# Reading a minibinder interface with bacteriocin-protection protein

The target is bacteriocin-protection protein.

Target sequence: MAVELEELLLPDAAAWRSWLEANHSTSPGVWLVLHKKGGNVTELDYAAALDEALCFGWIDGQARRRDEHTSLQRMTPRTRRSPWSARNVGHVARLDAAGKMTDAGWAAVNAAKADGRWANAYGGQAVAEVPEDLAAAIAAVPAAQAMFDVLTRTNRFALIYRVNSAVQAATRERRIAGFVDMLARGEAPYPQKKRPGDPAPSPQPTSPPPTE

Starting binder: SELTKEEQLDIAENAAIQYNNLMAKKFKKVLDKTLKEFEEKGEEELIKQLKKLMKKFEKFHEEDIEEVKELFKEKR

Structure prediction before any mutation:
Amino acid sequence: MAVELEELLLPDAAAWRSWLEANHSTSPGVWLVLHKKGGNVTELDYAAALDEALCFGWIDGQARRRDEHTSLQRMTPRTRRSPWSARNVGHVARLDAAGKMTDAGWAAVNAAKADGRWANAYGGQAVAEVPEDLAAAIAAVPAAQAMFDVLTRTNRFALIYRVNSAVQAATRERRIAGFVDMLARGEAPYPQKKRPGDPAPSPQPTSPPPTE
Amino acid sequence: SELTKEEQLDIAENAAIQYNNLMAKKFKKVLDKTLKEFEEKGEEELIKQLKKLMKKFEKFHEEDIEEVKELFKEKR
């Protein structure tokens, strides 16, 4: 890395969008300060930061530790070599439906279409990852996180599928909230036997086993 | 070259449909694998429940695709 990027601390996603509006075409990138679980320095989290970056043809890069309450996320303009994932393609569709895409974002999409990265992205071998907004919402509710940690592969994928398939923001938010409530009740999209607090396959030698 | 508004809408609609189809295809593979595992173990009640889930998600997929088409029809 030949040039050190500045740190940028902003209160929320709206401020990040305003910064991008003013600076996306001239800035070489920033180390964006993000909310860390349990922190109270900023409301800007990774999911919102990524959404706004996509709208202006920017991409996330390396993450870096900052402190107990925040992390750093490298954010830079996309180049001809910047990859496009199936997840990015899906986010662009959702962001366009929300009226948030800009001409700069579309220029990046057009460049990726012209060189084949766009077509390869949604035809590629994407791994089923938990969407960042779903992950954050689950983490905010300890009971939901506990149930999520023991979900079967099928139930976990059901959550991922239902959230990722929502093109409208209101639908996505409703599905996320519904799943968090379901998980907090110890429930899942279809019945499973494993529950939070069940004995581990390899009990810890220094702790008594659960009485159950 | 610059993309027209119509071209942008076509790209966004196609992206939403293709992403939905990709996710549905991946989920179907997970469901099919799980079904085979239950069949091998003779888990008859779980097989019944899983088949109901599979039908429900086929319907969800169709509904989500129709929602995309309606949304982008309205935006044009």

All structures here are computer models, and every effect on binding is predicted from them rather than measured.

## The middle and start of helix 1

Trial 1. Binder Lys26 rests against target Ala126 and hydrogen-bonds to its backbone. What does the swap Lys26 to Gln do?

Result: Predicted binding is stronger, and this design becomes the incumbent, the best so far, on which the next swaps are made. Gln26 trades the Ala126 contacts for packing against target Phe157, while binder Gln49 reaches target Tyr190. A shorter, neutral side chain may suit this aromatic neighbour better.

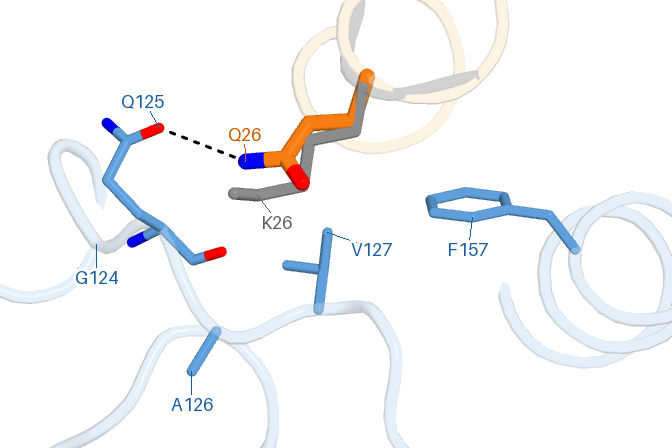
Lys26 to Gln near target Ala126 and Phe157, with the old side chain gray, the new one orange and target residues blue. In every panel, a dashed line is a polar contact in that particular model; the description keeps to bonds found in a majority of the models.

Trial 2. Binder Gln8 lies against target Trp106. How does Gln8 to Glu fare?

Result: It scores far below the incumbent. The binder shifts, Glu8 has no lasting partner, and binder Leu3 and Ile11 also come away from Trp106. Glutamate and glutamine are nearly the same size, so the likely problem is a negative charge against the indole ring.

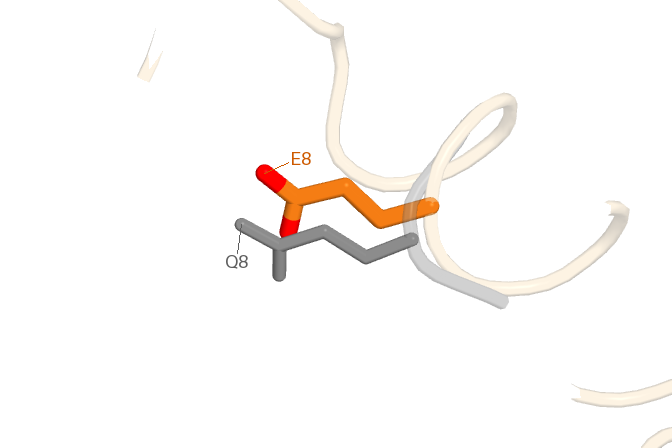
Gln8 to Glu, with the old binder overlaid on the new pose and no target residue near enough to draw.

Trial 3. Binder Ala12 touches target Asp96. What follows from Ala12 to Leu?

Result: A large predicted loss. Leu12 reaches target Trp106, but binder Leu3 and Ile11 lose that ring, and binder Gln26 leaves target Phe157. The larger side chain probably crowds its neighbours out of place.

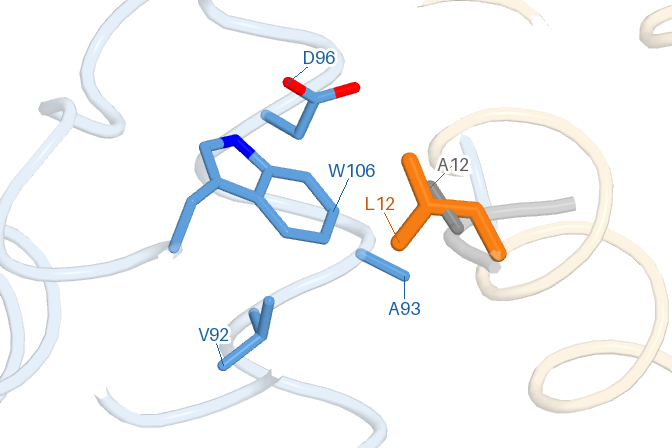
Ala12 to Leu among target Val92, Ala93, Asp96 and Trp106.

## The Tyr190 loop and the faces of both helices

Trial 4. In binder helix 2, Leu50 sits against target Tyr190. What is the effect of Leu50 to Lys?

Result: Predicted affinity is lower. Lys50 still touches Tyr190 and adds a hydrogen bond to target Thr154, but binder Gln49 loses the tyrosine. The new bond may not repay the cost of drawing a charged group away from water.

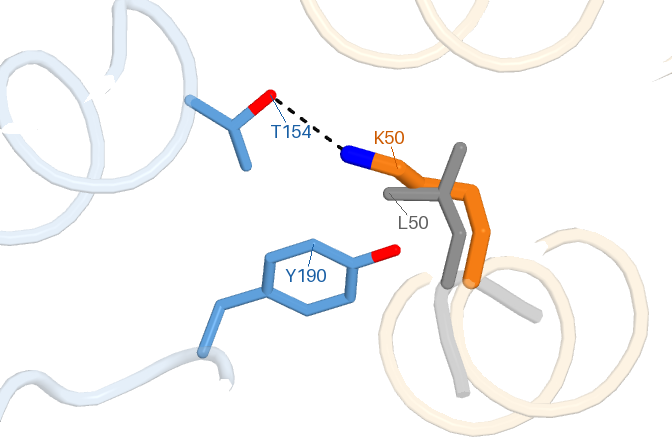
Leu50 to Lys beside target Thr154 and Tyr190.

Trial 5. Binder Tyr19 covers target Ala86, Arg87 and Gly90 and hydrogen-bonds to Asn164. Binder Phe38 touches target Tyr190, and binder Glu67 hydrogen-bonds to target Gln168. What happens with Tyr19 to Arg, Phe38 to Trp and Glu67 to Arg?

Result: The set is expected to hurt greatly. The binder moves, Arg19 has no stable contact, and Trp38 meets target Pro191. Arg67 hydrogen-bonds to target Gln168 and Thr171 but lies near target Arg174 and Arg175. Charge repulsion and the missing tyrosine packing could both contribute.

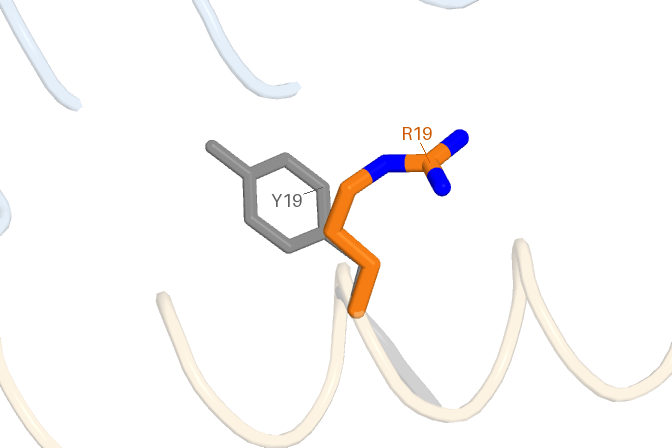
Tyr19 to Arg, with the old binder superimposed on the new pose and no target residue within drawing range.

Trial 6. Binder Leu9 grazes target Asp96, binder Ile11 nestles among target Trp106, Lys113 and Trp118, and the backbone of binder Ala15 hydrogen-bonds to target Tyr122. How do Leu9 to His, Ile11 to Asp and Ala15 to Trp fare together?

Result: Predicted binding is much weaker, although each new residue finds a partner. His9 hydrogen-bonds to Asp96, Asp11 forms a salt bridge with Lys113, and Trp15 spreads across target Val89, Lys113, Trp118 and Tyr122. Position 11 loses both tryptophans, however, and binder Ser1 and Leu3 also lose contacts. Those losses may outweigh the additions.

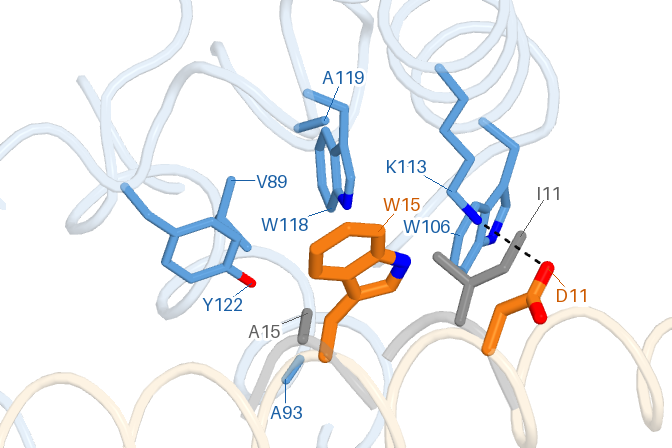
Ala15 to Trp and Ile11 to Asp near target Val89, Trp106, Lys113, Trp118 and Tyr122.

Trial 7. Binder Asn20 hydrogen-bonds to the backbone of target Ser165, binder Leu22 skims target Ala86, Tyr122 and Gly124, and binder Phe57 rests on target Ala158, Tyr161 and Arg162. What comes of Asn20 to Ser, Leu22 to Met and Phe57 to Leu?

Result: The variant scores far below the incumbent and cannot be placed reliably on the target. Shortening positions 20 and 57 may remove useful contacts, but there is no dependable structure to confirm it.

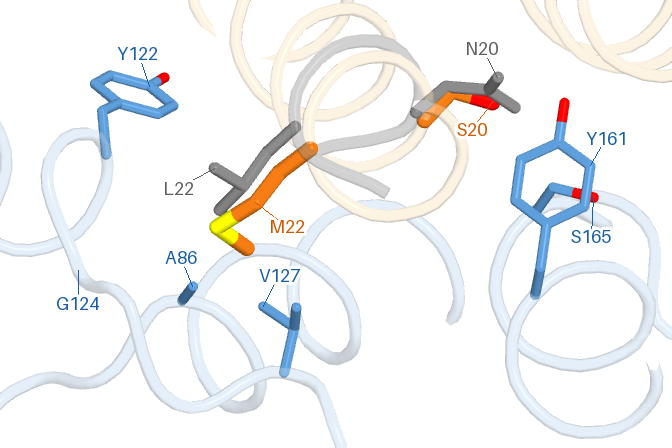
Leu22 to Met and Asn20 to Ser, overlaid on the earlier pose near target Ala86, Tyr122, Tyr161 and Ser165.

Trial 8. Binder Ile11 contacts target Trp106, Lys113 and Trp118, while binder Gln49 and Leu50 meet target Tyr190. What do Ile11 to Glu, Gln49 to Tyr and Leu50 to Val do?

Result: Predicted affinity is far lower, and the binding arrangement is uncertain. As in trial 6, an acid replaces Ile11, which makes that swap a suspect without isolating it.

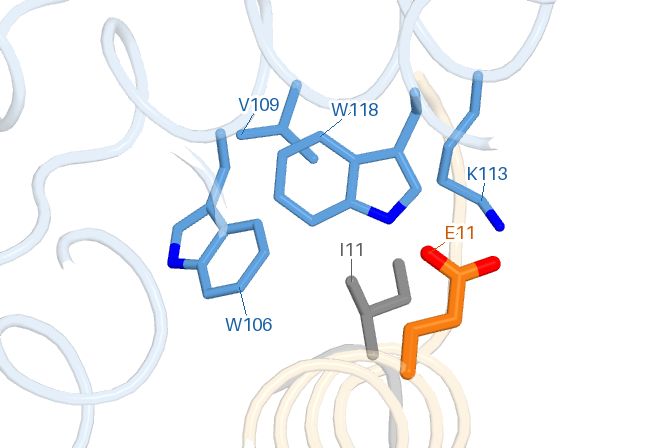
Ile11 to Glu, placed on the earlier pose beside target Trp106, Val109, Lys113 and Trp118.

Trial 9. Binder Lys5 has no consistent target contact. Binder Leu46 only brushes target Tyr190, while binder Leu53 packs against it. What about Lys5 to Arg, Leu46 to Met and Leu53 to Gly?

Result: A predicted gain, and all three swaps join Gln26 in the new incumbent. Arg5 forms a salt bridge with target Asp96, Met46 lies along target Pro191, Gln192 and Lys193, and the Gly53 backbone hydrogen-bonds to Tyr190. Binder Phe27 and Leu31 now reach Tyr190 too, though some contacts go, including the hydrogen bond from binder Tyr19 to target Asn164. Glycine usually destabilizes a helix, but here it may make room for the tyrosine between the binder's helices. No single swap can take the credit.

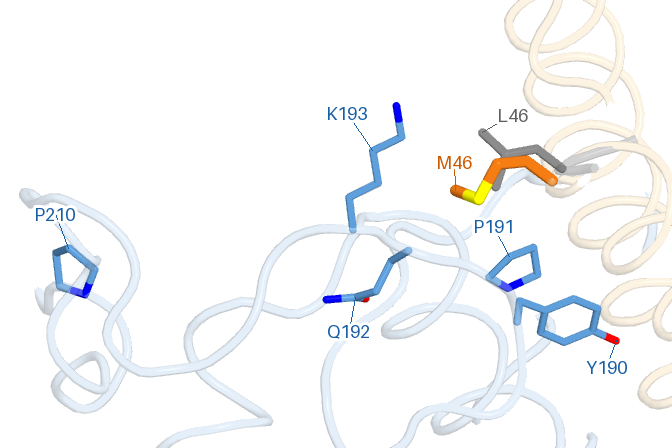
Leu46 to Met alongside target Tyr190, Pro191, Gln192 and Lys193.

## Helix 1 and the target's aromatic patches

Trial 10. Binder Leu31 now contacts target Tyr190. Binder Leu22 lightly touches target Ala86, Tyr122 and Gly124, and binder Phe38 just reaches target Pro191. How do Leu22 to Ile, Leu31 to Lys and Phe38 to Lys compare?

Result: Predicted binding is far weaker, and no trustworthy pose emerges. Replacing nonpolar side chains with lysines may spoil the surface that receives the Tyr190 loop.

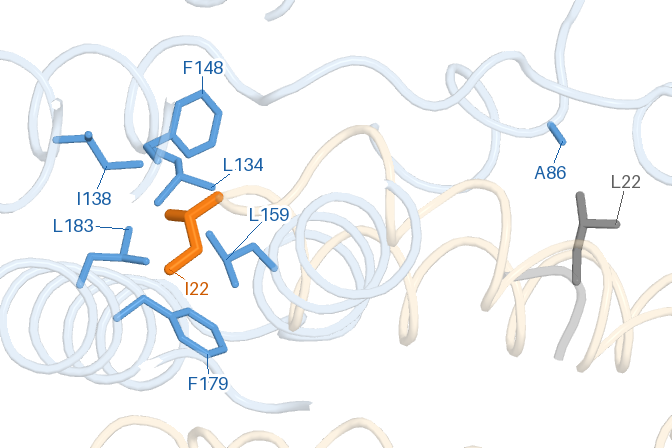
Leu22 to Ile, superimposed on the earlier pose, with target residues including Ala86, Leu134 and Ile138.

Trial 11. Binder Ala15 touches target Val89, binder Phe27 sits among target Phe157, Ala158, Tyr161 and Tyr190, and binder Lys75 hydrogen-bonds to the backbone of target Ala97. What follows from Ala15 to Leu, Phe27 to Trp and Lys75 to Met?

Result: The predicted loss is large. Leu15 adds target Val92 and Trp118, while binder Ile11 loses Trp118. Trp27 adds target Thr154, and Met75 touches Ala97 without the hydrogen bond. The extra bulk may disturb sites that are already well filled.

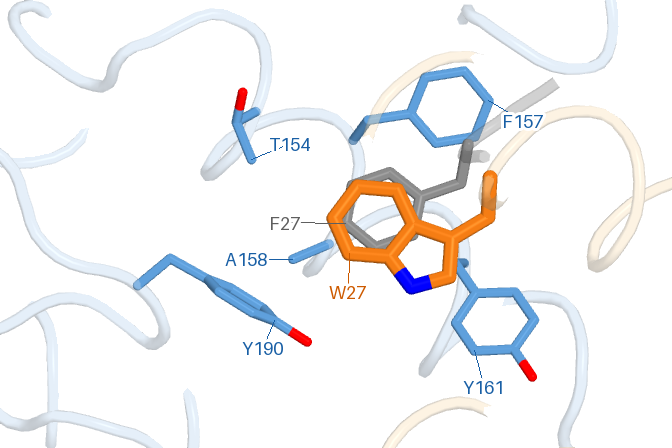
Phe27 to Trp amid target Thr154, Phe157, Ala158, Tyr161 and Tyr190.

Trial 12. Binder Ile11 lies against target Trp106, Lys113 and Trp118. Binder Gln26 now only grazes target Gln125, Ala126 and Phe157, as binder Phe72 does target Ala93 and Asp96. What happens with Ile11 to Phe, Gln26 to Thr and Phe72 to Lys?

Result: This design scores below the incumbent. Phe11 keeps the same partners and adds target Val109, Thr26 packs against Ala126 and Phe157, and Lys72 has no settled contact. Binder Val30, Val68 and Lys75 each lose an interaction, which may offset the added packing.

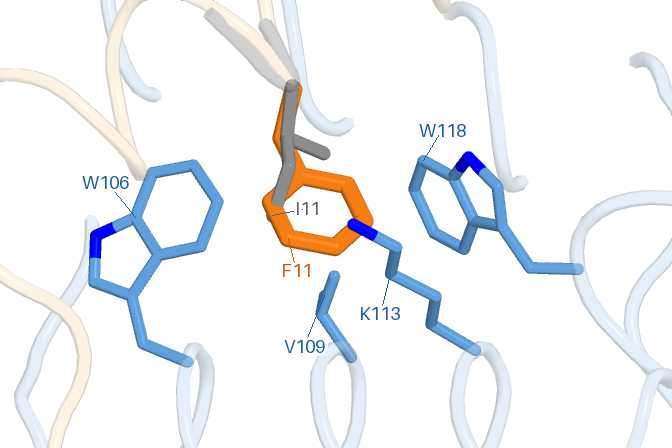
Ile11 to Phe against target Trp106, Val109, Lys113 and Trp118.

## The N-terminus and the Ser165 backbone

Trial 13. Binder Leu3 leans on target Trp106 and Asn110, binder Leu9 brushes target Asp96, and binder Asn20 hydrogen-bonds to the target's Ser165 backbone. What do Leu3 to Gly, Leu9 to Asp and Asn20 to Gln do?

Result: They are expected to hurt. Gln20 preserves the backbone bond, but Gly3 loses its hold, binder Ser1 no longer bonds to Asn110, and Asp9 puts a negative charge beside Asp96. A looser N-terminus and repulsion are both plausible causes.

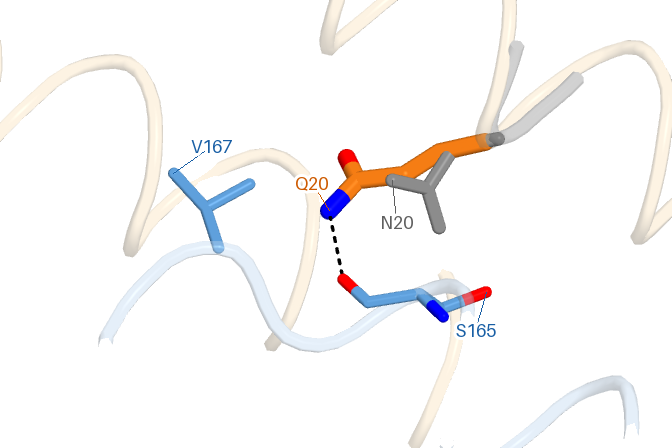
Asn20 to Gln next to target Ser165 and Val167.

Trial 14. The backbone of binder Ser1 hydrogen-bonds to target Asn110, binder Arg5 pairs with target Asp96, and binder Asn20 bonds to target Ser165. How do Ser1 to Asp, Arg5 to Asn and Asn20 to Trp fare?

Result: Predicted affinity is much lower, and the binder's position is unresolved. Asparagine cannot keep the salt bridge, and tryptophan may be too bulky at position 20, but their effects cannot be separated.

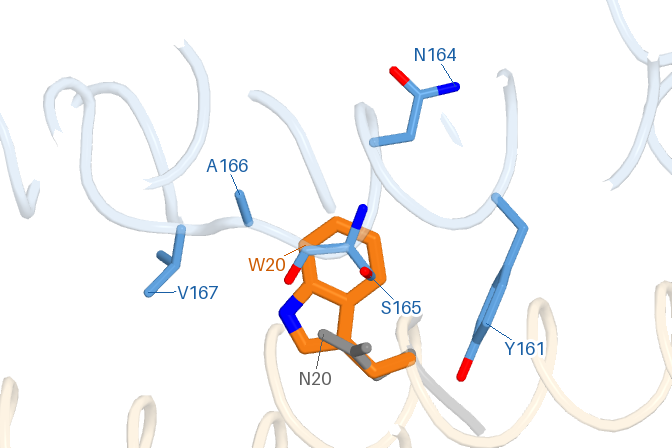
Asn20 to Trp, overlaid on the earlier pose near target Tyr161, Asn164, Ser165 and Val167.

## The Tyr161 helix and the interface edges

Trial 15. Binder Phe27 is surrounded by target Phe157, Ala158, Tyr161 and Tyr190. What does adding a hydroxyl through Phe27 to Tyr do?

Result: Predicted binding is weaker. Tyr27 hydrogen-bonds to Tyr190 instead of packing against it, and binder Leu31, Met46 and Leu50 each lose a contact with that target loop. The hydroxyl probably nudges the loop out of a better fit.

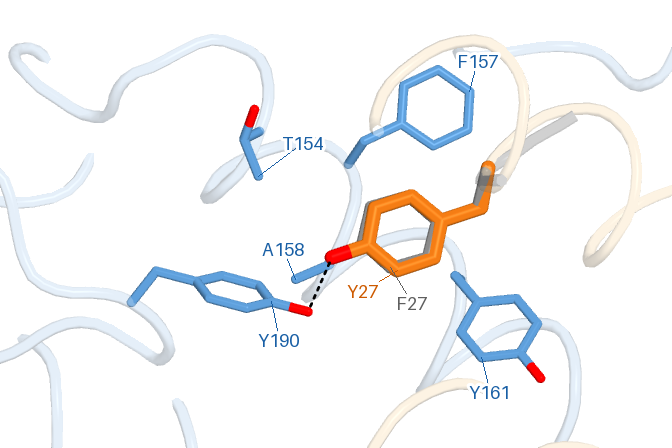
Phe27 to Tyr among target Phe157, Ala158, Tyr161 and Tyr190.

Trial 16. Binder Ile11 meets target Trp106, Lys113 and Trp118; binder Met23 meets target Tyr161, Asn164 and Ser165; and binder Met46 meets target Pro191, Gln192 and Lys193. What comes of Ile11 to Val, Met23 to Leu and Met46 to His?

Result: Predicted affinity is about the same, and the incumbent stays. Val11 and Leu23 retain their predecessors' partners, and His46 keeps Pro191 and Lys193. The swaps seem to be tolerated because most of the packing survives.

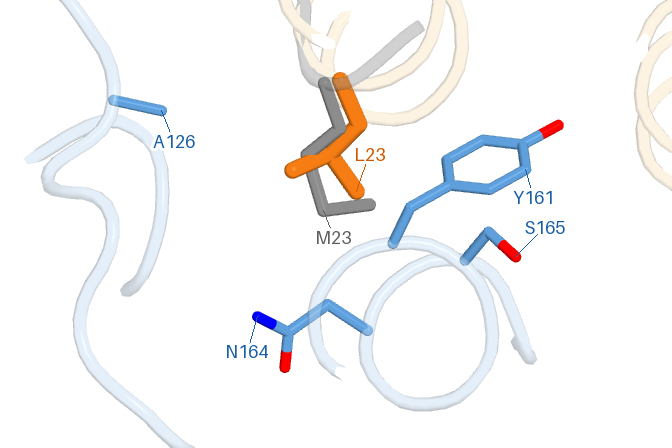
Met23 to Leu beside target Ala126, Tyr161, Asn164 and Ser165.

Trial 17. Binder Ala12 touches target Asp96, binder Asn20 hydrogen-bonds to target Ser165, and binder Glu43 forms a salt bridge with target Lys193. What about Ala12 to Lys, Asn20 to Ser and Glu43 to Gln?

Result: A large predicted loss. The pose changes, Lys12 and Ser20 lack stable partners, and Gln43 hardly reaches Lys193. Binder Arg5 also loses its salt bridge to Asp96. As in trial 3, position 12 may lack room for a larger side chain, even one with a complementary charge.

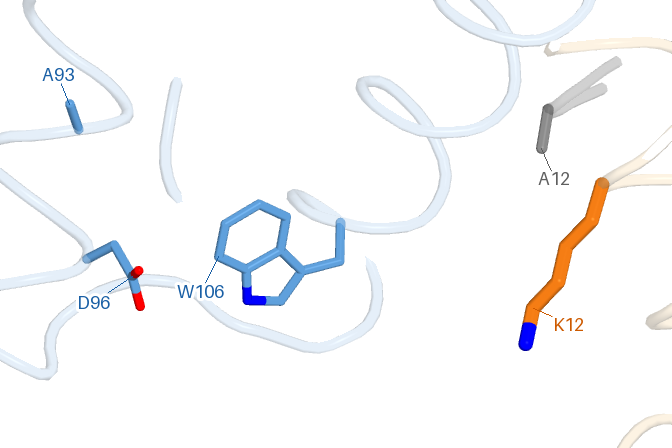
Ala12 to Lys near target Ala93, Asp96 and Trp106.

Trial 18. Binder Asn14 skims target Tyr122, binder Val30 rests on target Thr154 and Phe157, and binder Leu71 touches target Gln168. What is the effect of Asn14 to Leu, Val30 to Leu and Leu71 to Lys?

Result: The variant scores below the incumbent. Leu14 finds no regular partner, Leu30 exchanges Thr154 for target Arg153, and Lys71 hydrogen-bonds to the backbone of target Val167. Binder Tyr19 loses packing and binder Asn20 loses its hydrogen bond, which may explain the decline, though the contacts do not reveal which swap is responsible.

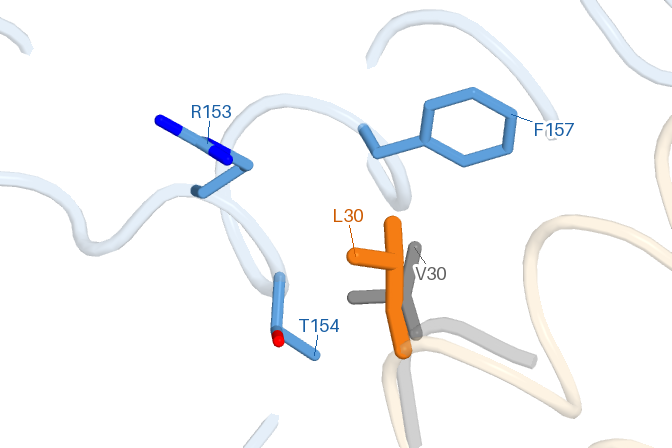
Val30 to Leu beside target Arg153, Thr154 and Phe157.

## The whole interface

The best design overall comes from trial 9 and carries Lys5 to Arg, Lys26 to Gln, Leu46 to Met and Leu53 to Gly. Its modelled interface is confident, and its predicted binding is far stronger than that of the starting binder.

Final binder: SELTREEQLDIAENAAIQYNNLMAKQFKKVLDKTLKEFEEKGEEEMIKQLKKGMKKFEKFHEEDIEEVKELFKEKR

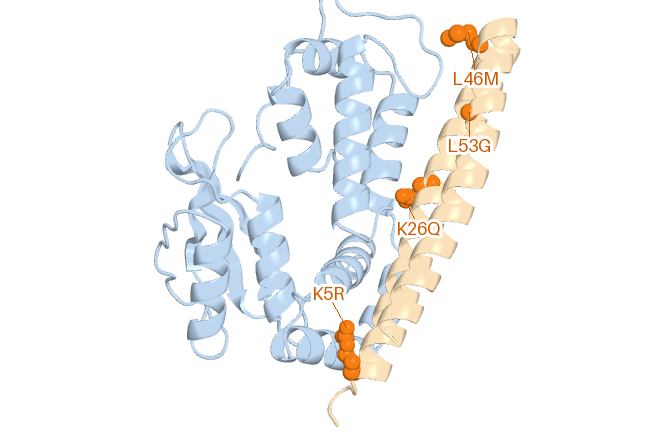
The final complex, with the target pale blue, the binder pale orange and side chains that differ from the start as orange spheres.

Around target Trp106 and Trp118, the predictions favor uncharged side chains of restrained size: glutamine at binder position 8 and alanine at 12. Combined swaps also point to leucine at 3, isoleucine or valine at 11, alanine at 15, and arginine at 5 to pair with target Asp96.

At the centre, they favor phenylalanine at binder position 27 and glutamine over lysine at 26. Less directly, they support binder Tyr19 and Phe57 for packing, Asn20 for its bond to the target backbone, and methionine or leucine at 23. The target's Tyr190 loop appears to prefer a nonpolar seat made of binder Leu31, Met46 and Leu50, with Gly53 leaving room. Near the target's arginines, the best design keeps acidic Asp64 and Glu67, although position 64 is untested.

The predictions argue against acids beside the target's tryptophans, lysines around its Tyr190 loop, like charges facing each other, and extra bulk at binder positions 12, 15 and 27. They generally favor preserving close packing over adding a hydrogen bond that disturbs it.